Side-chain recognition between a minibinder and a DUF3850 domain-containing protein

The target is a DUF3850 domain-containing protein, and the binder is a helical minibinder of 85 residues.

Target sequence: MPKIHDLKILPTYFDDVAKGRKTFELRFDDRGYFEGDLLLLREWENGTYTGRRVVVKVTYILKGFDGLKDGWVILSIKRVKGGLK

Starting design: GSAARARRVAREILRSIEEYRRRVRDGRVRRAYRRLRRAGLPESAEEIYAKAREMGLSPREGEELNSLAQDAFAEDALRKFLASQ

A model of the two together, with the target as the first chain:
């Protein structure tokens, strides 16, 4: 079963993800990400959730290569239809 | 196959980073980013925020600077990945 990851995102990134301009997330892999997983990206500003959120699908994972810090992953993402609230 | 897909995804993400950087309109954030880029980007968000405060950036501008820095780390990693193929 694909997992749903509840993550914070800054306002500047939120707009770009919601509009499909930002196609990746750089994250420390403390959660075990897999292709097909969903990210629930909840906008976070000044210590609180703003109420905006966007759902994206992990479509590919780049990891384990020279130049990328150990434990970090680059998640290729695509907004799911109806995922913006 | 798989290696070709990884390279295509890496290039797509690099385009996304370059496009975002071009859209950053705040001259203060852009100048701060160039200064840190030339001097060596700090790896920790805490140090990025400290540098932003030293340069007189607001908390929001500091978050934007950190966003550019994180994109740059991903960019540098992906370029190294592609060069090794």
């Amino acid at each position: 079963m694909p997992k749903i990851h509840d993550l914070k995102i800054l306002p500047t990134y939120f707009d770009d993800v919601a509009k499909g301009r930002k196609t990746f997330e750089l994250r420390f892999d403390d959660r075990g990400y897999f292709e097909g997983d969903l990210l629930l990206l909840r906008e976070w500003e000044n210590g609180t959730y703003t109420g905006r959120r966007v759902v994206v699908k992990v479509t590919y994972i780049l990891k384990g290569f020279d130049g990328l810090k150990d434990g970090w992953v680059i998640l290729s993402i695509k907004r799911v239809k109806g995922g913006l609230k | 196959g798989s290696a070709a897909r990884a390279r295509r995804v890496a290039r797509e993400i690099l385009r996304s980073i370059e496009e975002y950087r071009r859209r950053v309109r705040d001259g203060r954030v852009r100048r701060a980013y160039r200064r840190l880029r030339r001097a060596g980007l700090p790896e920790s968000a805490e140090e990025i925020y400290a540098k932003a405060r030293e340069m007189g950036l607001s908390p929001r501008e500091g978050e934007e600077l950190n966003s550019l820095a994180q994109d740059a780390f991903a960019e540098d990693a992906l370029r190294k990945f592609l060069a090794s193929q």

Nothing here is measured in a laboratory: every structure and every outcome is a computed prediction.

The starting design meets the target with helices 1 and 4. On helix 1, binder R5, A6 and V9 gather around target Y60, binder I13 and I17 rest on target F24, and binder S16, Y20 and R23 reach the region of target D16 and R21. Helix 4 runs past target L10, T12 and Y13, then lays binder A77, L78 and F81 on a hydrophobic patch formed by target L62, F65, L68 and I74.

Each mutant is made from, and compared with, the parent sequence, meaning the best design so far. Its changes are carried forward only if predicted binding improves.

1. For the I13W mutant, the predicted verdict is a severely impaired binder. In the parent sequence, this helix 1 isoleucine lies against target F24. With tryptophan, the binder can no longer be placed reliably on the target, so no new contacts can be read. The indole is probably too bulky for the space between the helix and the target's strands.

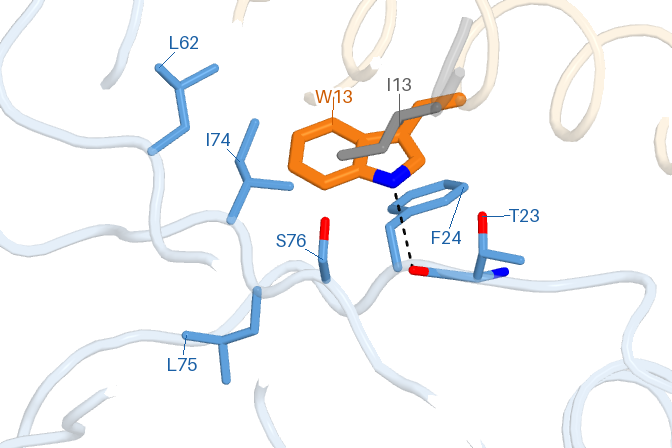
Binder change I13W is shown near target F24, L62, I74 and S76, with the old side chain in gray, the new one in orange and target residues in blue. Here and below, any dashes link polar atoms that lie close in one sampled model; only those that persist from model to model count as bonds in the text.

2. Taken as a set, S2E/D71L/A74M appears to disfavor predicted binding strongly. On helix 1, E2 gains a hydrogen bond to target Y60. On helix 4, M74 presses against target F24, L26 and I74, which alanine only grazes, while L71 trades a hydrogen bond to target Y13 and a salt bridge to target K22 for contact with F24. Crowding by methionine or the lost polar bonds may be responsible, but the changes are not tested separately.

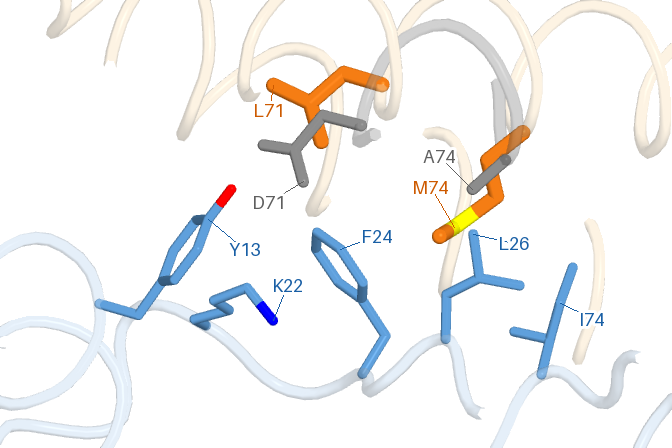
Binder changes A74M and D71L are shown with target Y13, K22, F24, L26 and I74.

3. Against this target, A10Y/R23G/Q70M is predicted to be a far worse binder than the parent sequence. No dependable binding geometry emerges. Glycine removes the helix 1 arginine that pairs with target D16 and may also loosen the helix. Binder A10 only skims target L62, as Q70 on helix 4 does target Y13 and L26, but light contact need not mean room for a different side chain. Any of the changes could contribute.

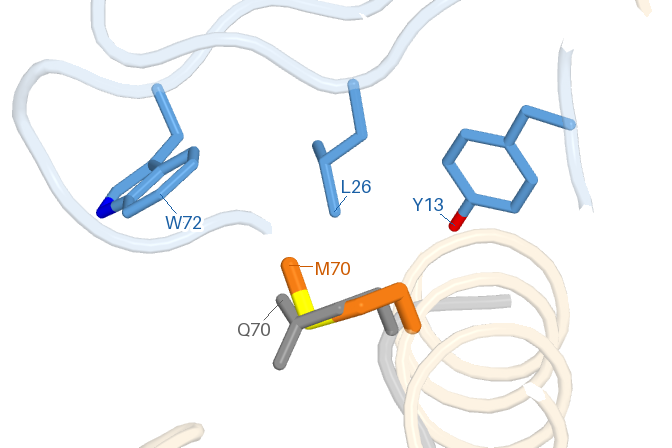
Binder change Q70M is shown with target Y13, L26 and W72.

4. The E43Q mutant is expected to keep about the affinity of the parent sequence, and is not retained. This binder loop residue just brushes target K69, whether as acid or amide, so its charge seems to matter little. A new contact between binder A74 and target F24 brings no evident benefit.

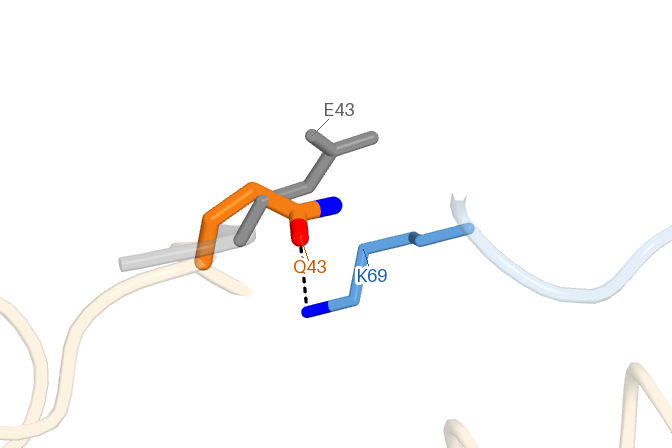
Binder change E43Q is shown beside target K69.

5. With L78D, the binder is predicted to grip the target far less well. L78 on helix 4 sits against target I74, and the mutant has no trustworthy placement. The likely cause is the cost of stripping water from a carboxylate in a hydrophobic patch that offers it no partner.

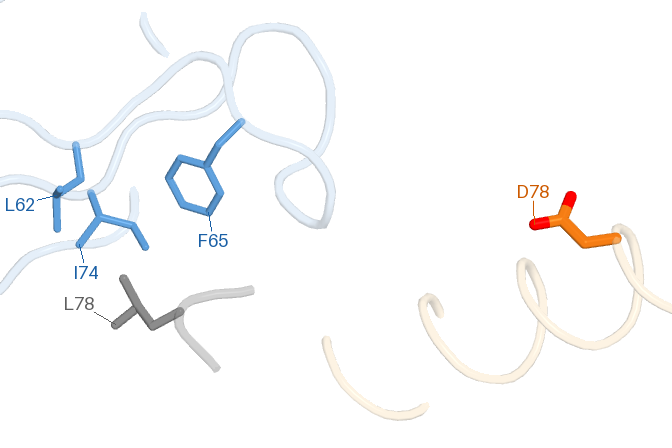
Binder change L78D, laid onto the parent's pose, is shown with target L62, F65 and I74.

6. For V9I, the computed verdict is an impaired binder. Valine and isoleucine both lean on target Y60 from helix 1, so the contacts do not explain the loss. The extra carbon finds no new partner.

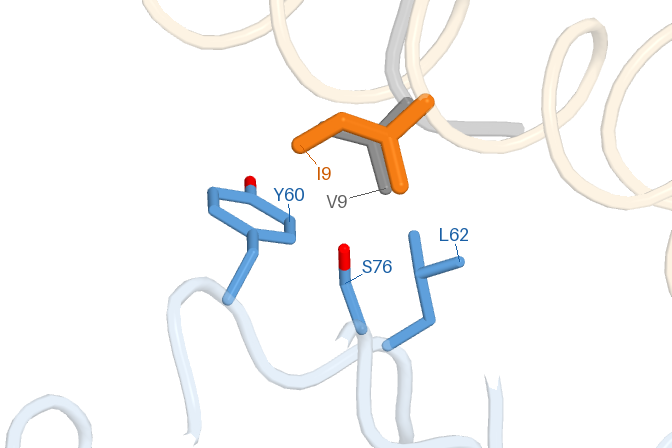
Binder change V9I is shown with target Y60, L62 and S76.

7. Taken together, V9N/S16Q/D71I appears to disfavor binding in the prediction. Binder Q16 exchanges serine's hydrogen bond to the target R21 backbone for bonds to target T23, Y60 and S76. Binder N9 stays on target Y60, and I71 leaves target Y13 and K22 for F24. Helix 1 seems to shift: binder R5 loses the target T59 backbone, A6 loses target Y60, and I13 moves from target F24 to L62 and I74. New hydrogen bonds may not repay a disturbed fit.

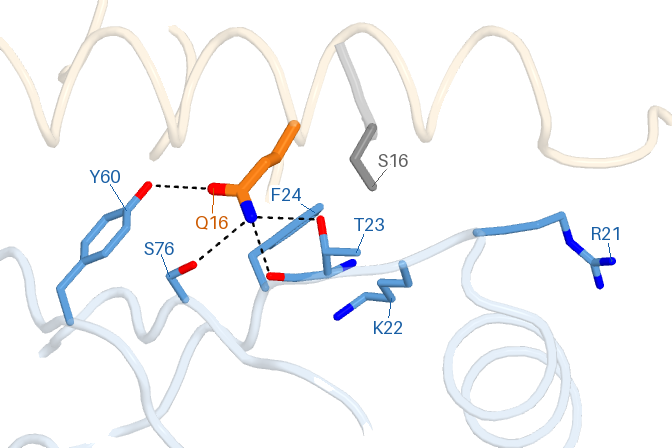
Binder change S16Q is shown with target R21, T23, Y60 and S76.

8. Toward the target, F81N is computed to be about as good a binder as the parent sequence, which stays in place. Near the end of helix 4, asparagine keeps the contact with target F65 but gives up target L62, which binder V9 now touches. The aromatic ring seems dispensable.

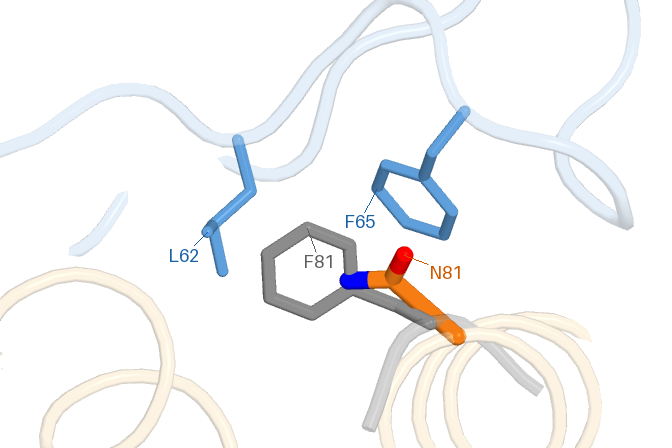
Binder change F81N is shown with target L62 and F65.

9. The V9I/R60S/F81L mutant is expected to lose affinity for the target. On helix 4, S60 forfeits arginine's salt bridge to target E45 and scarcely reaches target N46, while L81 holds target F65 but not L62. Binder I9 remains on target Y60. Since V9I is unfavorable alone, the result does not establish a need for the salt bridge.

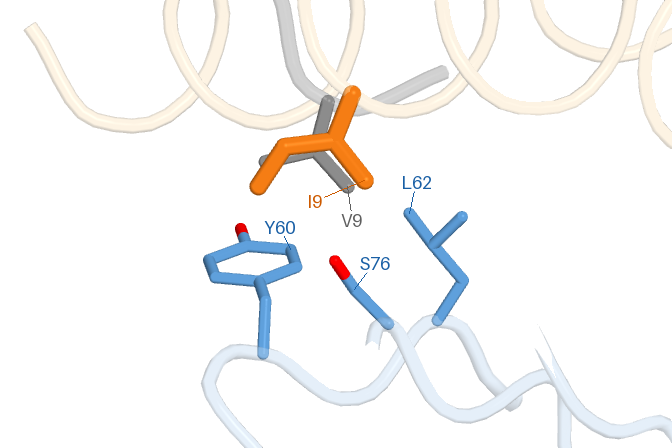
The V9I change of this mutant is shown with target Y60, L62 and S76.

10. With S16W/E43Y/S67V, the modelled grip on the target weakens. Binder W16 spreads across target Y13, D16, R21, K22 and F24, but serine's hydrogen bond is gone and binder R23 no longer rests on target R21. In the binder loop, Y43 meets target K69, while V67 preserves both the packing and the backbone hydrogen bond with target Y13. Broader contact does not help here, and no single change can be blamed.

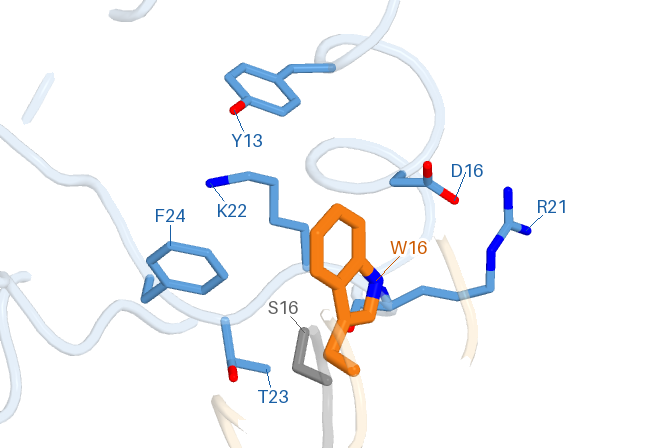
Binder change S16W is shown with target Y13, D16, R21, K22 and F24.

11. For A77I, the predicted verdict is a greatly impaired binder. The helix 4 alanine fits against target loop residues F65 and L68, and isoleucine adds target G67. Elsewhere, binder R60, K80 and F81 lose their contacts with target E45, D66 and L62, respectively. Losses so far apart suggest that the larger side chain levers the helix out of position.

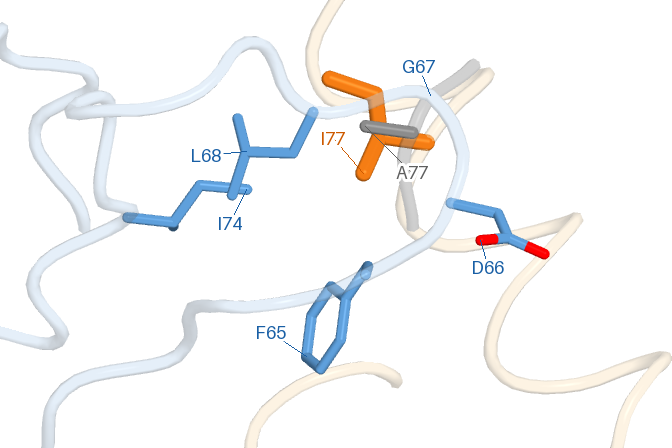
Binder change A77I is shown with target F65, D66, G67 and L68.

12. As a group, R5V/D71S/K80L appears to disfavor computed binding heavily. Binder V5 still touches target Y60 but lacks arginine's salt bridge to target E35 and hydrogen bond to the T59 backbone. Binder S71 loses the bonds to target Y13 and K22, and L80 sets a hydrocarbon against acidic target D66. The combined loss of polar partners is a plausible cause.

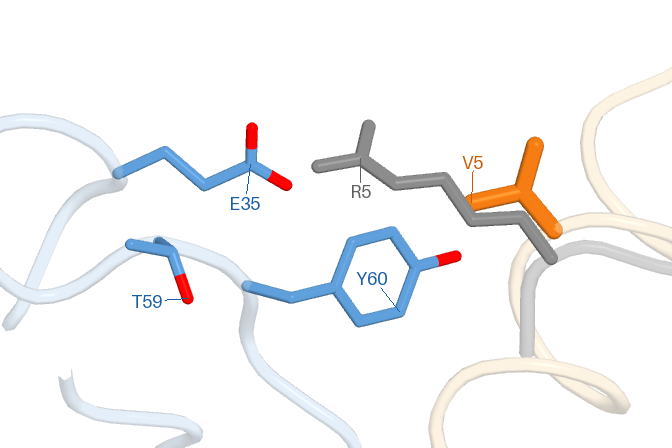
Binder change R5V is shown with target E35, T59 and Y60.

13. Against the target, A77V is predicted to be a much poorer binder than the parent sequence. Valine touches target F65 and L68, as alanine does, while binder F73 gains target L68 and F81 loses target L62. Read alongside A77I, this suggests a tight site that resists even a small branched side chain. The lower helix propensity of both replacements may add to the cost.

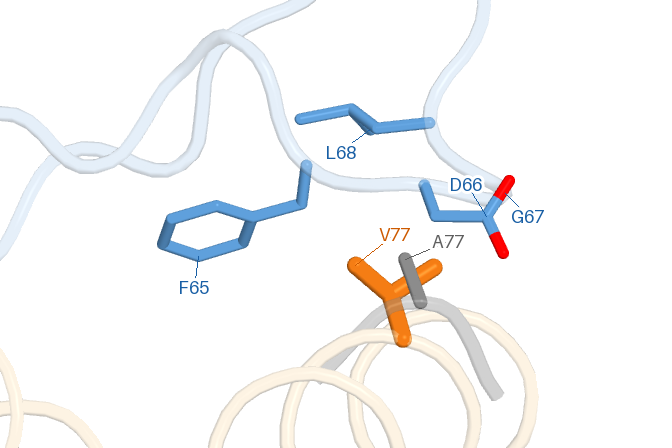
Binder change A77V is shown with target F65, D66, G67 and L68.

14. The S67I mutant is expected to lose a great deal of affinity. On helix 4, isoleucine still lies against target Y13, but the backbone hydrogen bond to that residue disappears, as do the contacts of binder R60 with target E45 and binder F81 with target L62. Its bulk may displace the helix. The smaller valine keeps the hydrogen bond, although it too appears in an unfavorable mutant.

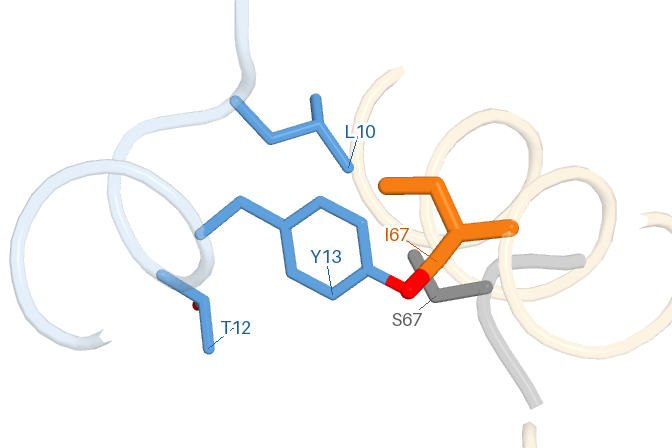
Binder change S67I is shown with target L10, T12 and Y13.

15. With R5E/L78A/F81L, the binder is predicted to hold the target less well. Binder E5 loses the bonds to target E35 and T59, A78 falls short of target I74, and L81 retains only target F65. Binder A77 and K80 also lose target L68 and D66. Charge reversal and thinner hydrophobic packing probably outweigh a new salt bridge between binder E43 and target K69.

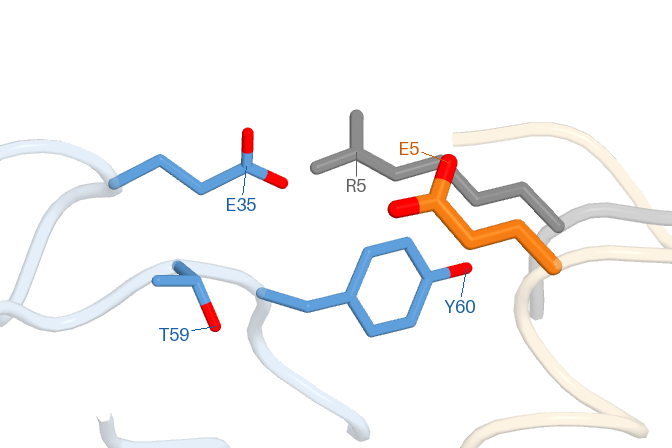
Binder change R5E is shown with target E35, T59 and Y60.

16. For D26N, the predicted verdict is an improved binder, and this mutant becomes the parent sequence. Neither side chain at this binder loop position has any lasting contact with the target. Binder E43 gains a salt bridge to target K69 and binder A74 meets target F24, but each contact also occurs in mutants that do not improve. The contacts leave the gain unexplained, though an effect on loop shape or overall charge is possible.

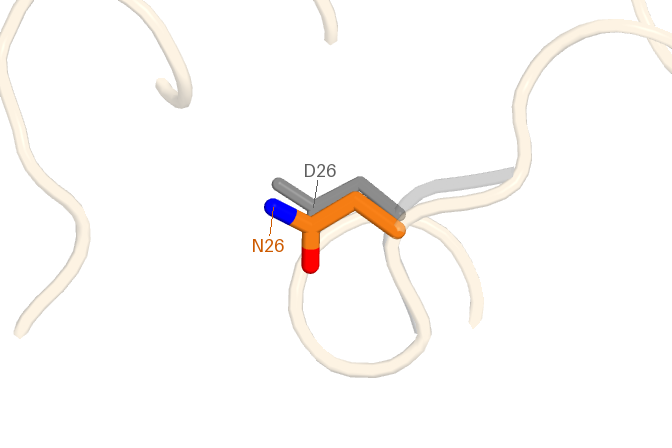
Binder change D26N is shown with no target residue near enough to draw.

17. Taken together on top of D26N, S16N/Y20L/D71Y appears to favor predicted binding, and the changes are kept. In the new parent, binder S16 hydrogen-bonds to the backbone of target R21 and T23; N16 preserves this and adds further hydrogen bonding and packing with T23. Binder Y20 lies on target Y13 and D16, whereas L20 fits against target D16, R21, K22 and F24. On helix 4, Y71 gives up aspartate's hydrogen bond to target Y13 and rests against both Y13 and F24. Better cover of these rings and a well-matched amide may explain the gain, but no change can be credited alone.

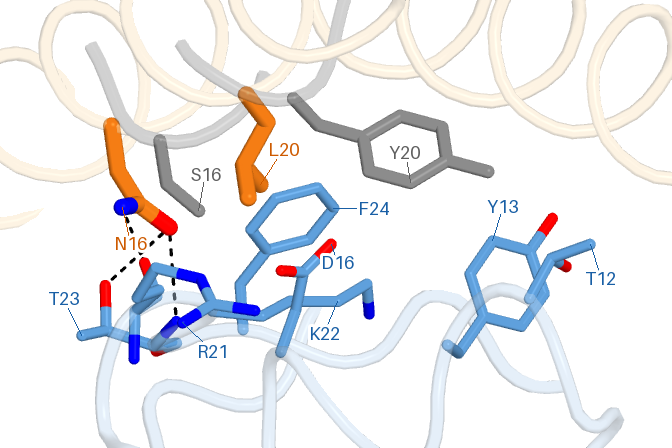
Binder changes S16N and Y20L are shown with target Y13, D16, R21, K22, T23 and F24.

The best design overall is S16N/Y20L/D26N/D71Y. It is predicted to bind far better than the starting design, and its interface is modelled with confidence.

Final sequence: GSAARARRVAREILRNIEELRRRVRNGRVRRAYRRLRRAGLPESAEEIYAKAREMGLSPREGEELNSLAQYAFAEDALRKFLASQ

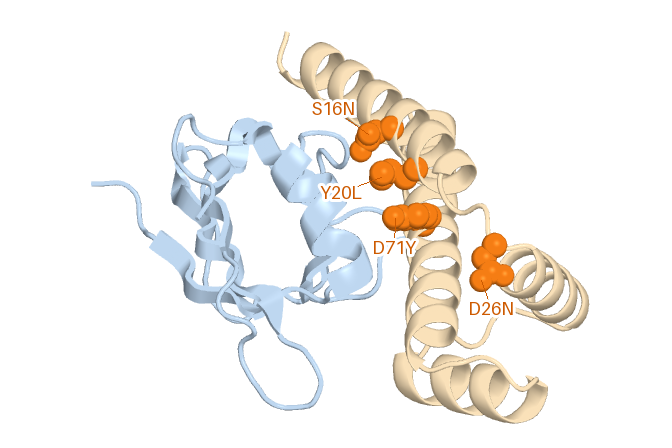
The whole final complex is shown with the target in pale blue, the binder in pale orange and the side chains that differ from the start as orange spheres.

The predictions favor a binder with closely sized hydrophobic side chains: isoleucine at position 13 on target F24, alanine at 77 against target F65 and L68, and leucine at 78 on target I74. Against target Y60 they prefer valine to isoleucine at binder position 9, and beside target Y13 they prefer serine to isoleucine at 67. Binder R5, paired with target E35, appears worth keeping, although it is only replaced alongside other changes.

Around target Y13, T23 and F24, the favored combination is a short amide at binder position 16, leucine at 20 and tyrosine at 71, with asparagine at 26 away from the interface. Binder positions 43 and 81 each tolerate a neutral amide. What the predictions most clearly disfavor is a bulky ring at 13, a branched side chain at 67 or 77, and a negative charge at 78.